# Fitting an antibody to a helical patch on a sulfurtransferase

A tryptophan, set in a helix rich in alanine and other small residues, is the landmark of this site on an Actinomycetota sulfurtransferase. A second helix and nearby loops complete the surface, and the binder is an antibody Fv.

Target sequence: MVTPAEEQPETITVDAWLTGARASLDRVQPQDLAQEIADGAIVIDTRDSADREAEGALPGAVIVTRNVLEWRMSPSSPTRLEGITADSRVIIVCNDGFSSSIAAAGLHDLGLPRATDLVGGYRAWRAAGN

Starting design: VH: EVQLVQSGAEVKKPGSSVKVSCKASGGNVSGSEISWVRQAPGQGLEWMGAIFLIHGKTNYAQKFQGRVTITADESTSTAYMELSSLRSEDTAVYYCARRNIFSPNLRYWGQGTLVTVSS VL: NFMLTQPHSVSESPGKTVTISCTRSSGSTDPLVVQWYQQRPGSAPTTVIYENSKRPSGVPDRFSGSIDSSSNSASLTISGLKTEDEADYYCQSVNTDTRNFIFGGGTKLTVL

Computed backbone of the complex, before any changes:
């Protein structure tokens, strides 16, 4: 019987990393975002200002850029956003829906088990007529 | 070292339920998802569902929706799979398998639990 | 959910090379990420290839894996076949829309 050895050089491909993360997320489709917001979801736009200026804002979203996201979202962080709790439904948005999946899955470990992301990101949302 | 140890074999009558346990030890158990996978005699592997140990969130294959309940006791690092309304075609070996949340690889497997459903 | 299709059986002589295919049905937008499991009778499956081409420690380097994105398929290749390689082999991938873990139907490898 072949079994894993006690040591392993642990690198993961980005495709496998993304696949694993998404297997833990109940991701939101662009057409469902409005209903999620109506049900109390907090939409986090992680795009930087250049992207927002070039492609448009996501109305009603809270802007938290990717580089500070975990510190702004973690309930234990002194820089946390007001009103975020373990029960919060947080929807992370990036340009194309890739980095947001990694970020959302990571927020589960930081006490936000309902965190998820937007399929296809801002661009898919915009393309769906928004 | 990561280990998954399952409860022992069961013989059940049609119409009853079975509950199989899977105790996880070693590694970062709280960052893990436990899947349940069954295998009928001479057949392939069939994924039934999974639970995320840290928050208890479940996901079920549609075939088993309504008959399977997967639960966890985080304090003992133990997952449970309960299958109700048993039929003879539910005779199978039931495995638990563990992955970390950033990996699609079911890296660690329990030894399997044979459930036999007979009149 | 998509399906993963494997041949039901393959056979080859000791010392030779065998390739087991795994084809994902159309319609998925997920990147193709495939694991391969070996299962001997009476035992739990064990990973022989993960993330398309990686080997866990302890798996001989005669086991290799690859994908072909254009044909939506993965391959497990076992060179230098040994009688202990006789087992059932399953490919596995994930449907991220349903969060389901999908197994191929399995391939019985016979070493003659």
């Amino acid at each position: 019987m072949v079994t894993p050895a006690e040591e392993q050089p642990e690198t993961i491909t980005v495709d496998a990393w993304l696949t694993g993360a998404r297997a833990s997320l109940d991701r939101v489709q662009p057409q469902d975002l409005a209903q999620e917001i109506a049900d109390g979801a907090i939409v986090i736009d992680t795009r930087d200002s250049a992207d927002r200026e070039a492609e448009g804002a996501l109305p009603g979203a809270v802007i938290v850029t990717r580089n500070v996201l975990e510190w702004r979202m973690s309930p234990s962080s002194p820089t946390r956003l007001e009103g975020i709790t373990a029960d919060s439904r947080v929807i992370i948005v990036c340009n194309d829906g890739f980095s947001s999946s990694i970020a959302a899955a990571g927020l589960h470990d930081l006490g936000l088990p309902r965190a998820t992301d937007l399929v296809g990101g801002y661009r898919a949302w915009r393309a769906a007529g928004n | 070292e990561v280990q998954l140890v399952q409860s022992g074999a069961e013989v059940k009558k049609p119409g009853s339920s079975v509950k199989v346990s899977c105790k996880a030890s070693g590694g970062n158990v709280s960052g893990s998802e436990i899947s349940w996978v069954r295998q009928a005699p001479g057949q392939g592997l069939e994924w039934m569902g999974a639970i995320f140990l840290i928050h208890g969130k479940t996901n079920y294959a549609q075939k088993f929706q309504g008959r399977v309940t997967i639960t966890a006791d985080e304090s003992t690092s133990t997952a449970y799979m309960e299958l109700s309304s048993l039929r003879s075609e539910d005779t199978a070996v039931y495995y638990c398998a563990r992955r970390n949340i950033f990996s699609p690889n079911l890296r660690y497997w329990g030894q399997g639990t044979l459930v036999t459903v007979s009149s | 959910n998509f399906m993963l299709t494997q041949p039901h059986s393959v056979s080859e002589s000791p010392g030779k090379t065998v390739t087991i295919s795994c084809t994902r049905s159309s319609g998925s937008t997920d990147p193709l990420v495939v694991q391969w499991y070996q299962q001997r009778p009476g035992s739990a499956p064990t990973t022989v290839i993960y993330e398309n081409s990686k080997r866990p420690s302890g798996v001989p380097d005669r086991f290799s894996g690859s994908i072909d994105s254009s044909s939506n398929s993965a391959s497990l290749t076992i060179s230098g076949l040994k009688t202990e390689d006789e087992a059932d082999y399953y490919c596995q991938s994930v449907n991220t829309d349903t969060r389901n873990f999908i197994f191929g139907g399995g391939t019985k490898l016979t070493v003659l």

All structures and binding effects here are computed, not measured. H: and L: mark the binder's heavy and light chains, and residues without a prefix belong to the target. Numbering runs sequentially along each chain rather than by an antibody scheme. Each mutant is made from the best design so far and compared with it.

## H:N105L

What happens when a polar asparagine in CDR-H3 becomes leucine?

Result: Predicted binding is improved, and the swap is kept. Neither side chain has a steady contact with the target, but elsewhere L:Glu51 gains a hydrogen bond to Thr13. The effect may be indirect, through the way the loop sits; no contact at the edited position explains it.

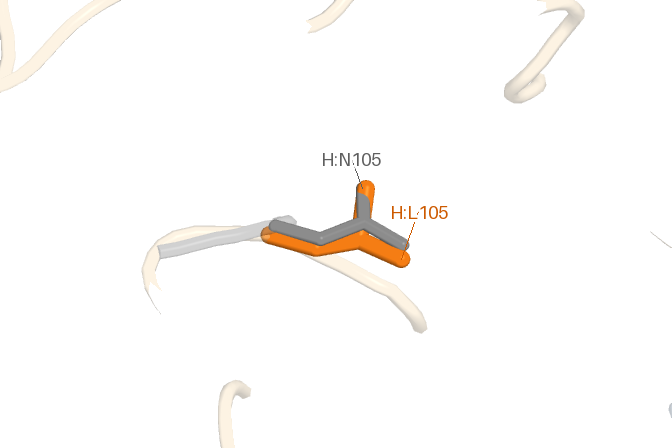
Close-up of H:N105L, with the old side chain gray and the new one orange; target residues, blue in close-ups, are too distant to be drawn here. Dashes in these pictures mark polar contacts in a single prediction; the text follows the consensus of the predictions, so the two can differ.

## H:P104Q

How does a flexible glutamine compare with the proline next door in CDR-H3?

Result: The mutant comes out far behind in the prediction. H:Pro104 rests against Ala16 and Thr19, whereas glutamine touches and hydrogen-bonds to Thr19 but leaves Ala16. L:Pro31 replaces L:Val94 against Thr19, and hydrogen bonds from L:Glu51 to Thr13 and from H:Lys57 to the Pro113 backbone disappear. Proline stays; its compact ring probably both fits the helix and shapes the loop.

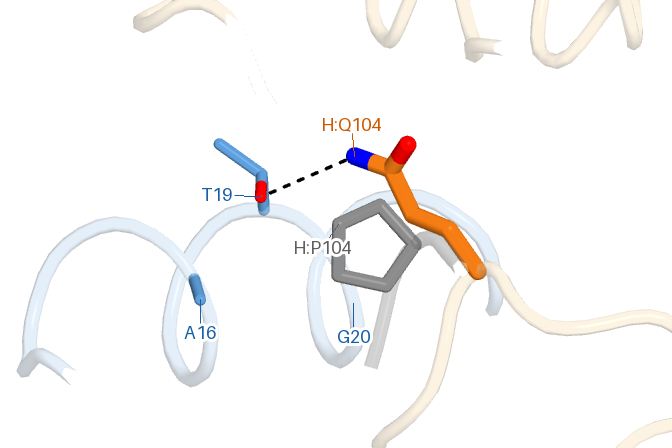
H:P104Q beside target residues Ala16, Thr19 and Gly20.

## L:S57G

What follows from removing a serine side chain in CDR-L2?

Result: Predicted binding is essentially unchanged, and serine is retained. L:Ser57 lies against Glu7, which glycine only grazes, and H:Lys57 loses its hydrogen bond to the Pro113 backbone. Neither contact seems to contribute much.

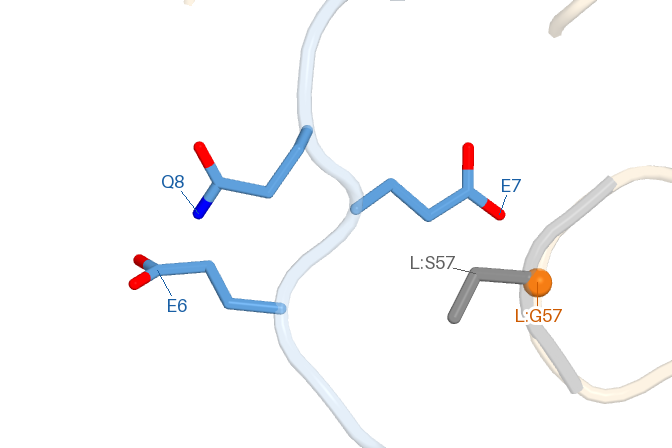
L:S57G with target residues Glu6, Glu7 and Gln8.

## L:R55S

Does it matter if a long, charged arginine in the same loop becomes serine?

Result: The two designs are about level by the score, so the swap is left out. Neither residue holds a steady contact with the target, which plausibly explains the indifference.

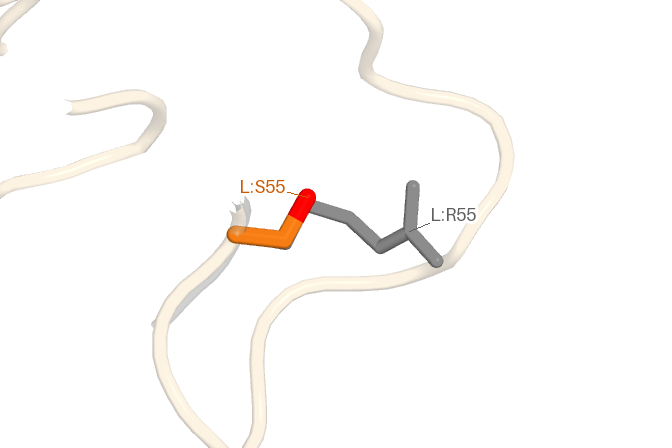
L:R55S, with no target residue near enough to draw.

## H:K57R

What does exchanging lysine for arginine do in CDR-H2?

Result: Predicted affinity hardly moves, and lysine remains. In the best design so far, H:Lys57 hydrogen-bonds to the Pro113 backbone. Arginine keeps that bond and adds a salt bridge to Asp26, a pairing that lysine also makes in the starting design. Charged groups must give up water to pair, which may cancel the benefit here.

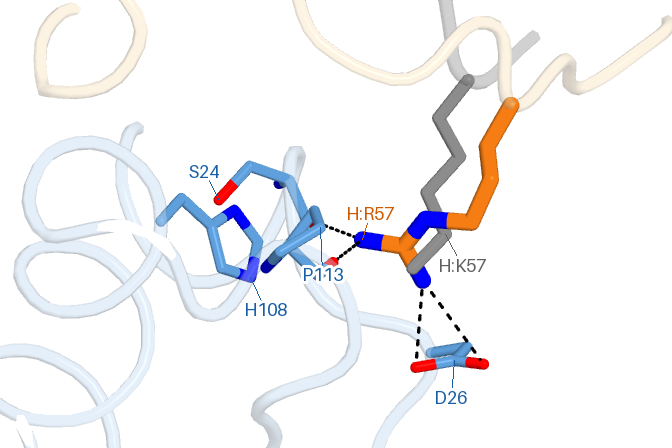
H:K57R among target residues Ser24, Asp26, His108 and Pro113.

## H:S30N + L:P56R

Suppose a CDR-H1 serine becomes asparagine while a CDR-L2 proline becomes arginine: which way does the prediction go?

Result: The mutant roughly ties with the best design so far, and neither swap is adopted. H:Asn30 merely brushes Asp109, as serine does, and neither L:Pro56 nor L:Arg56 settles against the target. Both positions appear peripheral.

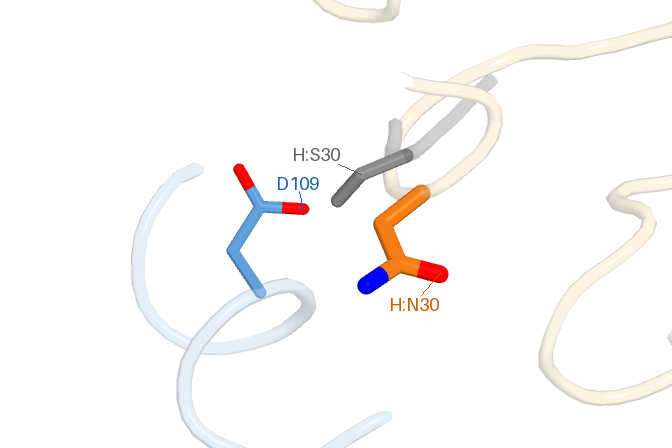
H:S30N near target residue Asp109.

## L:R99L

What if an arginine in CDR-L3 gives way to a shorter, branched leucine?

Result: Predicted affinity falls sharply, so arginine stays. L:Arg99 stretches along Ala23, Leu25 and Asp26, where the target helix runs into a loop. Leucine keeps Ala23 and Leu25 but misses Asp26, and the hydrogen bond from H:Lys57 to the Pro113 backbone is also lost. Since that bond vanishes harmlessly with L:S57G, leucine's reach or shape is the likelier problem.

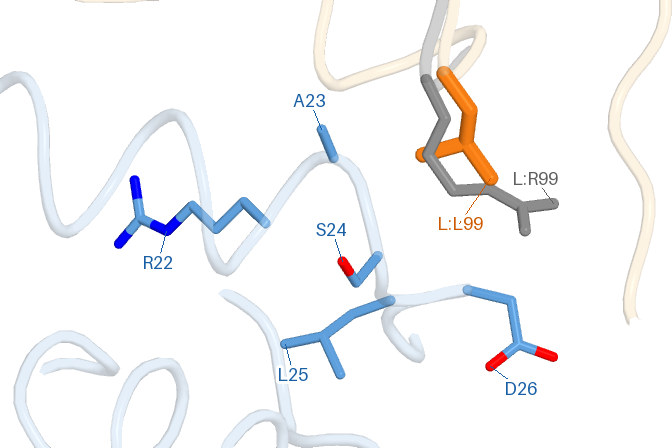
L:R99L along the target stretch from Arg22 to Asp26.

## H:I101R

How does the design respond when a hydrophobic isoleucine in CDR-H3 becomes arginine?

Result: This mutant comes out ahead in the prediction and becomes the best design so far. Isoleucine touches Ser24 and Ala105; arginine keeps Ser24, leaves Ala105 and forms a salt bridge with Asp109. Meanwhile H:Phe102 loses contact with Ile102 and Gly106. Pairing a long, positive side chain with the acidic residue on the second helix apparently outweighs the lost packing.

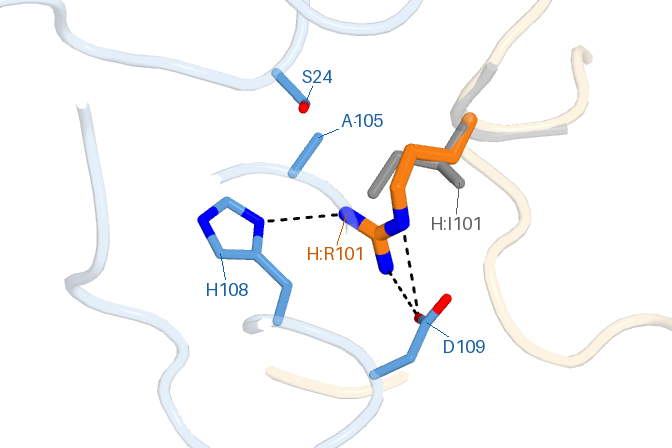
H:I101R with target residues Ser24, Ala105, His108 and Asp109.

## H:R101F

And what does an aromatic ring do at that same position?

Result: Phenylalanine is inferior by the score, and arginine carries on. The ring lies against Ala105 and Asp109 but cannot form a salt bridge. H:Phe102 regains Ile102 and Gly106, and H:Arg99 gains a hydrogen bond to Ser24, yet these do not compensate. With both isoleucine and phenylalanine trailing arginine, charge pairing looks more useful here than hydrophobic bulk.

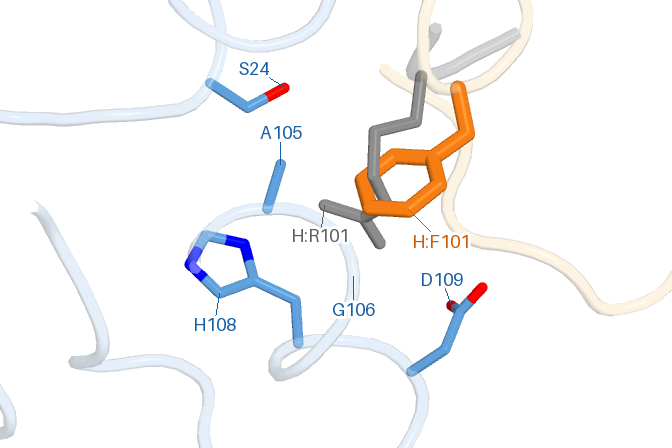
H:R101F with target residues Ser24, Ala105, Gly106, His108 and Asp109.

## H:F102L + L:E51W

What comes of pairing a phenylalanine-to-leucine swap in CDR-H3 with a glutamate-to-tryptophan swap in CDR-L2?

Result: Predicted binding is greatly reduced, and both swaps are dropped. Beforehand, H:Phe102 nestles against Trp17, Ala21 and Ala105, while L:Glu51 touches Ile12 and Ala16 and hydrogen-bonds to the backbone and side chain of Thr13. The mutant cannot be placed reliably on the target, so its contacts are unknown. Leucine may underfill the hydrophobic patch, or tryptophan may crowd Thr13 and forfeit those bonds; the two effects cannot be separated.

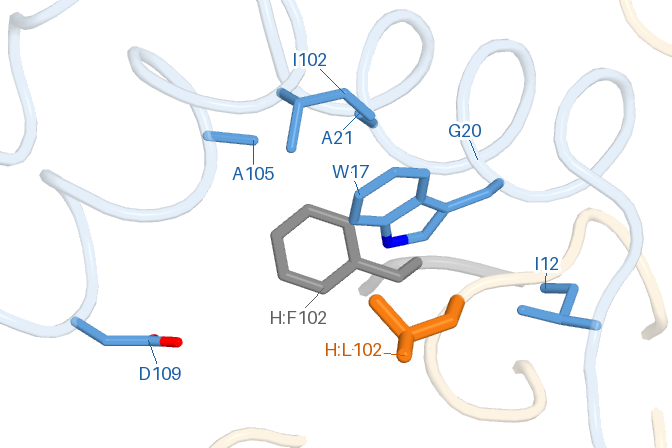
H:F102L, laid onto the earlier design's pose, with target residues including Trp17, Ala21, Ile102 and Ala105.

## H:K57T

Back in CDR-H2, what is the effect of a short, neutral threonine in place of lysine?

Result: Predicted binding is about the same, and the swap is not taken up. In the best design so far, H:Lys57 only skims Pro113, and threonine has no lasting contact. There seems to be little to lose.

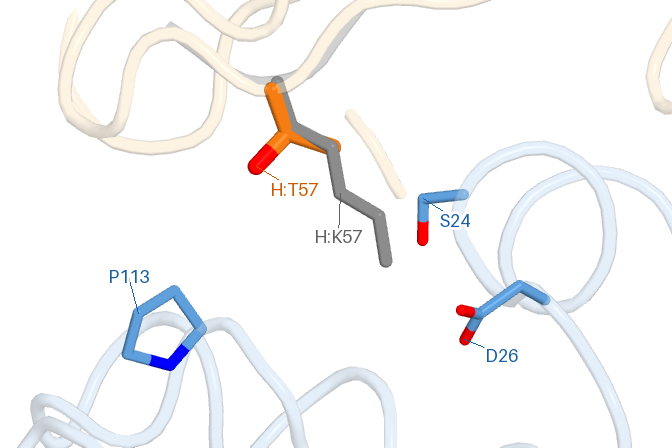
H:K57T near target residues Ser24, Asp26 and Pro113.

## L:V33R

How does arginine fare in place of a small valine in CDR-L1?

Result: The mutant is far inferior by the score, so valine stays. L:Val33 sits against Asp15 and Ala16. Arginine still touches Asp15 and forms a salt bridge with it, but gives up Ala16. Although L:Glu51 gains packing against Thr13, L:Pro31 loses Asp15 and L:Lys54 loses its hydrogen bond to the Thr11 backbone. The larger side chain probably disturbs a close fit, at a cost that the charge pair cannot repay.

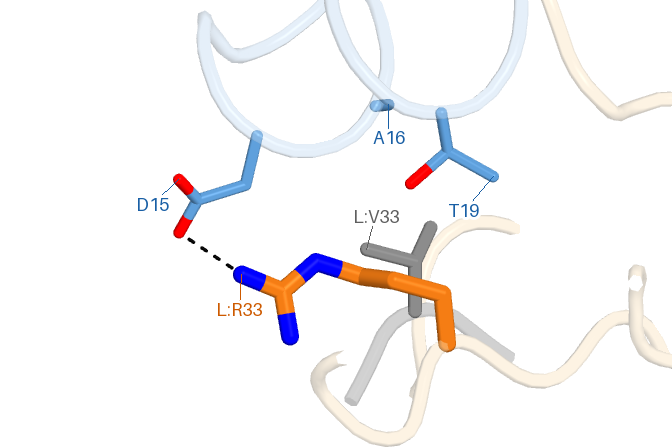
L:V33R facing target residues Asp15, Ala16 and Thr19.

## H:I54L + L:E51D

What do two conservative swaps do together, isoleucine to leucine in CDR-H2 and glutamate to aspartate in CDR-L2?

Result: Predicted affinity rises, and both are carried forward. H:Leu54 lightly brushes His108 and Asp109, where isoleucine has no steady contact. L:Asp51 preserves the hydrogen bonds to Thr13 and the contact with Ala16, while its packing shifts from Ile12 to Thr13. The framework residue L:Tyr50 now meets Glu10 and takes over from L:Lys54 in bonding to the Thr11 backbone, and H:Phe102 regains Ile102. The shorter acid may let the target loop settle closer, but neither swap is tested alone, so the credit belongs to the pair.

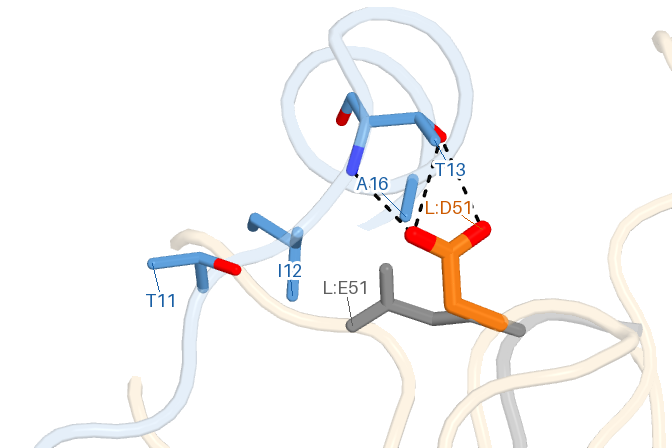
L:E51D with target residues Thr11, Ile12, Thr13 and Ala16.

## H:R107N + L:R99F

What happens when two arginines change at once, to asparagine in CDR-H3 and phenylalanine in CDR-L3?

Result: The pair lands far behind in the prediction and is discarded. H:Arg107 forms a salt bridge with Glu10, whereas asparagine makes no stable contact. L:Arg99 spans Ala23, Ser24, Leu25 and Asp26, but phenylalanine holds only Leu25 and Asp26. A new hydrogen bond from H:Lys57 to the Ser24 backbone does not rescue the mutant. The missing charge pair, the rigid ring's poorer coverage, or both could be responsible.

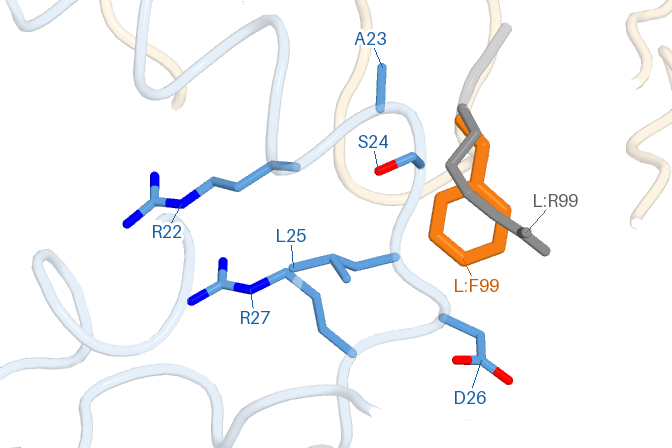
L:R99F along the target stretch from Arg22 to Arg27.

## H:K57A

What if the CDR-H2 lysine is cut back to alanine?

Result: Predicted affinity holds roughly steady, and lysine is retained. In the best design so far, H:Lys57 has both the Asp26 salt bridge and the hydrogen bond to the Pro113 backbone, and alanine has neither. Taken with the arginine and threonine mutants, this suggests that these attractive-looking contacts add little overall.

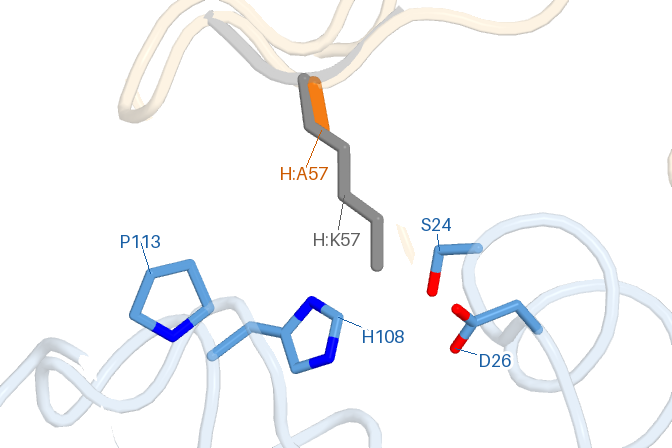
H:K57A with target residues Ser24, Asp26, His108 and Pro113.

## L:R99M

How does an uncharged methionine compare with the CDR-L3 arginine?

Result: Predicted binding is practically unchanged, and arginine remains. Methionine loses Ser24 but still spans Ala23, Leu25 and Asp26. Leucine misses one end of that stretch, and phenylalanine, in its double mutant, misses the other. A long, flexible, unbranched side chain therefore seems to matter more here than positive charge.

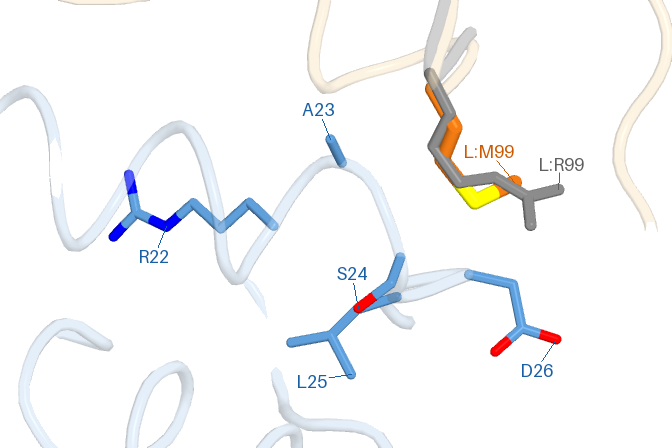
L:R99M beside the target stretch from Arg22 to Asp26.

## The final design and what the target favors

The best design overall carries H:I54L + H:I101R + H:N105L + L:E51D. It is far superior to the starting design by the score, and its interface is predicted with confidence.

Final design: VH: EVQLVQSGAEVKKPGSSVKVSCKASGGNVSGSEISWVRQAPGQGLEWMGAIFLLHGKTNYAQKFQGRVTITADESTSTAYMELSSLRSEDTAVYYCARRNRFSPLLRYWGQGTLVTVSS VL: NFMLTQPHSVSESPGKTVTISCTRSSGSTDPLVVQWYQQRPGSAPTTVIYDNSKRPSGVPDRFSGSIDSSSNSASLTISGLKTEDEADYYCQSVNTDTRNFIFGGGTKLTVL

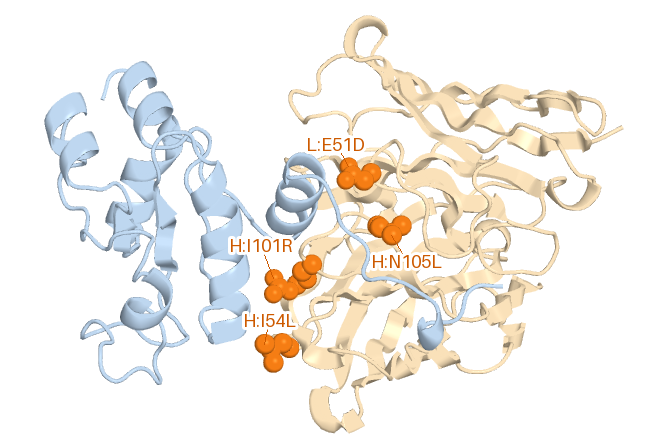
The whole final complex, with the target pale blue, the binder pale orange and the side chains that differ from the start shown as orange spheres.

In CDR-H3, the predictions favor a long, positive side chain like H:Arg101 to pair with Asp109, and compact H:Pro104 against Ala16 and Thr19. They prefer H:Leu105 to asparagine, although it has no steady contact. They also support keeping aromatic H:Phe102 beside Trp17 and positive H:Arg107 beside Glu10, though each is changed only in a double mutant.

On the light chain, they favor small, hydrophobic L:Val33 against Asp15 and Ala16, and a long, flexible side chain, L:Arg99 or methionine, reaching from Ala23 to Asp26. An acid that hydrogen-bonds to Thr13 also looks suitable, with L:Asp51 favored in company with H:Leu54. By contrast, H:Ser30, H:Lys57, L:Arg55, L:Pro56 and L:Ser57 tolerate the swaps tried without benefiting from them.

The predictions argue against a hydrophobic replacement for H:Arg101, leucine in place of L:Arg99, and the H:F102L + L:E51W pair. They also warn against trading the compact residues over Ala16 for longer polar ones, even when the trade brings a new hydrogen bond or salt bridge.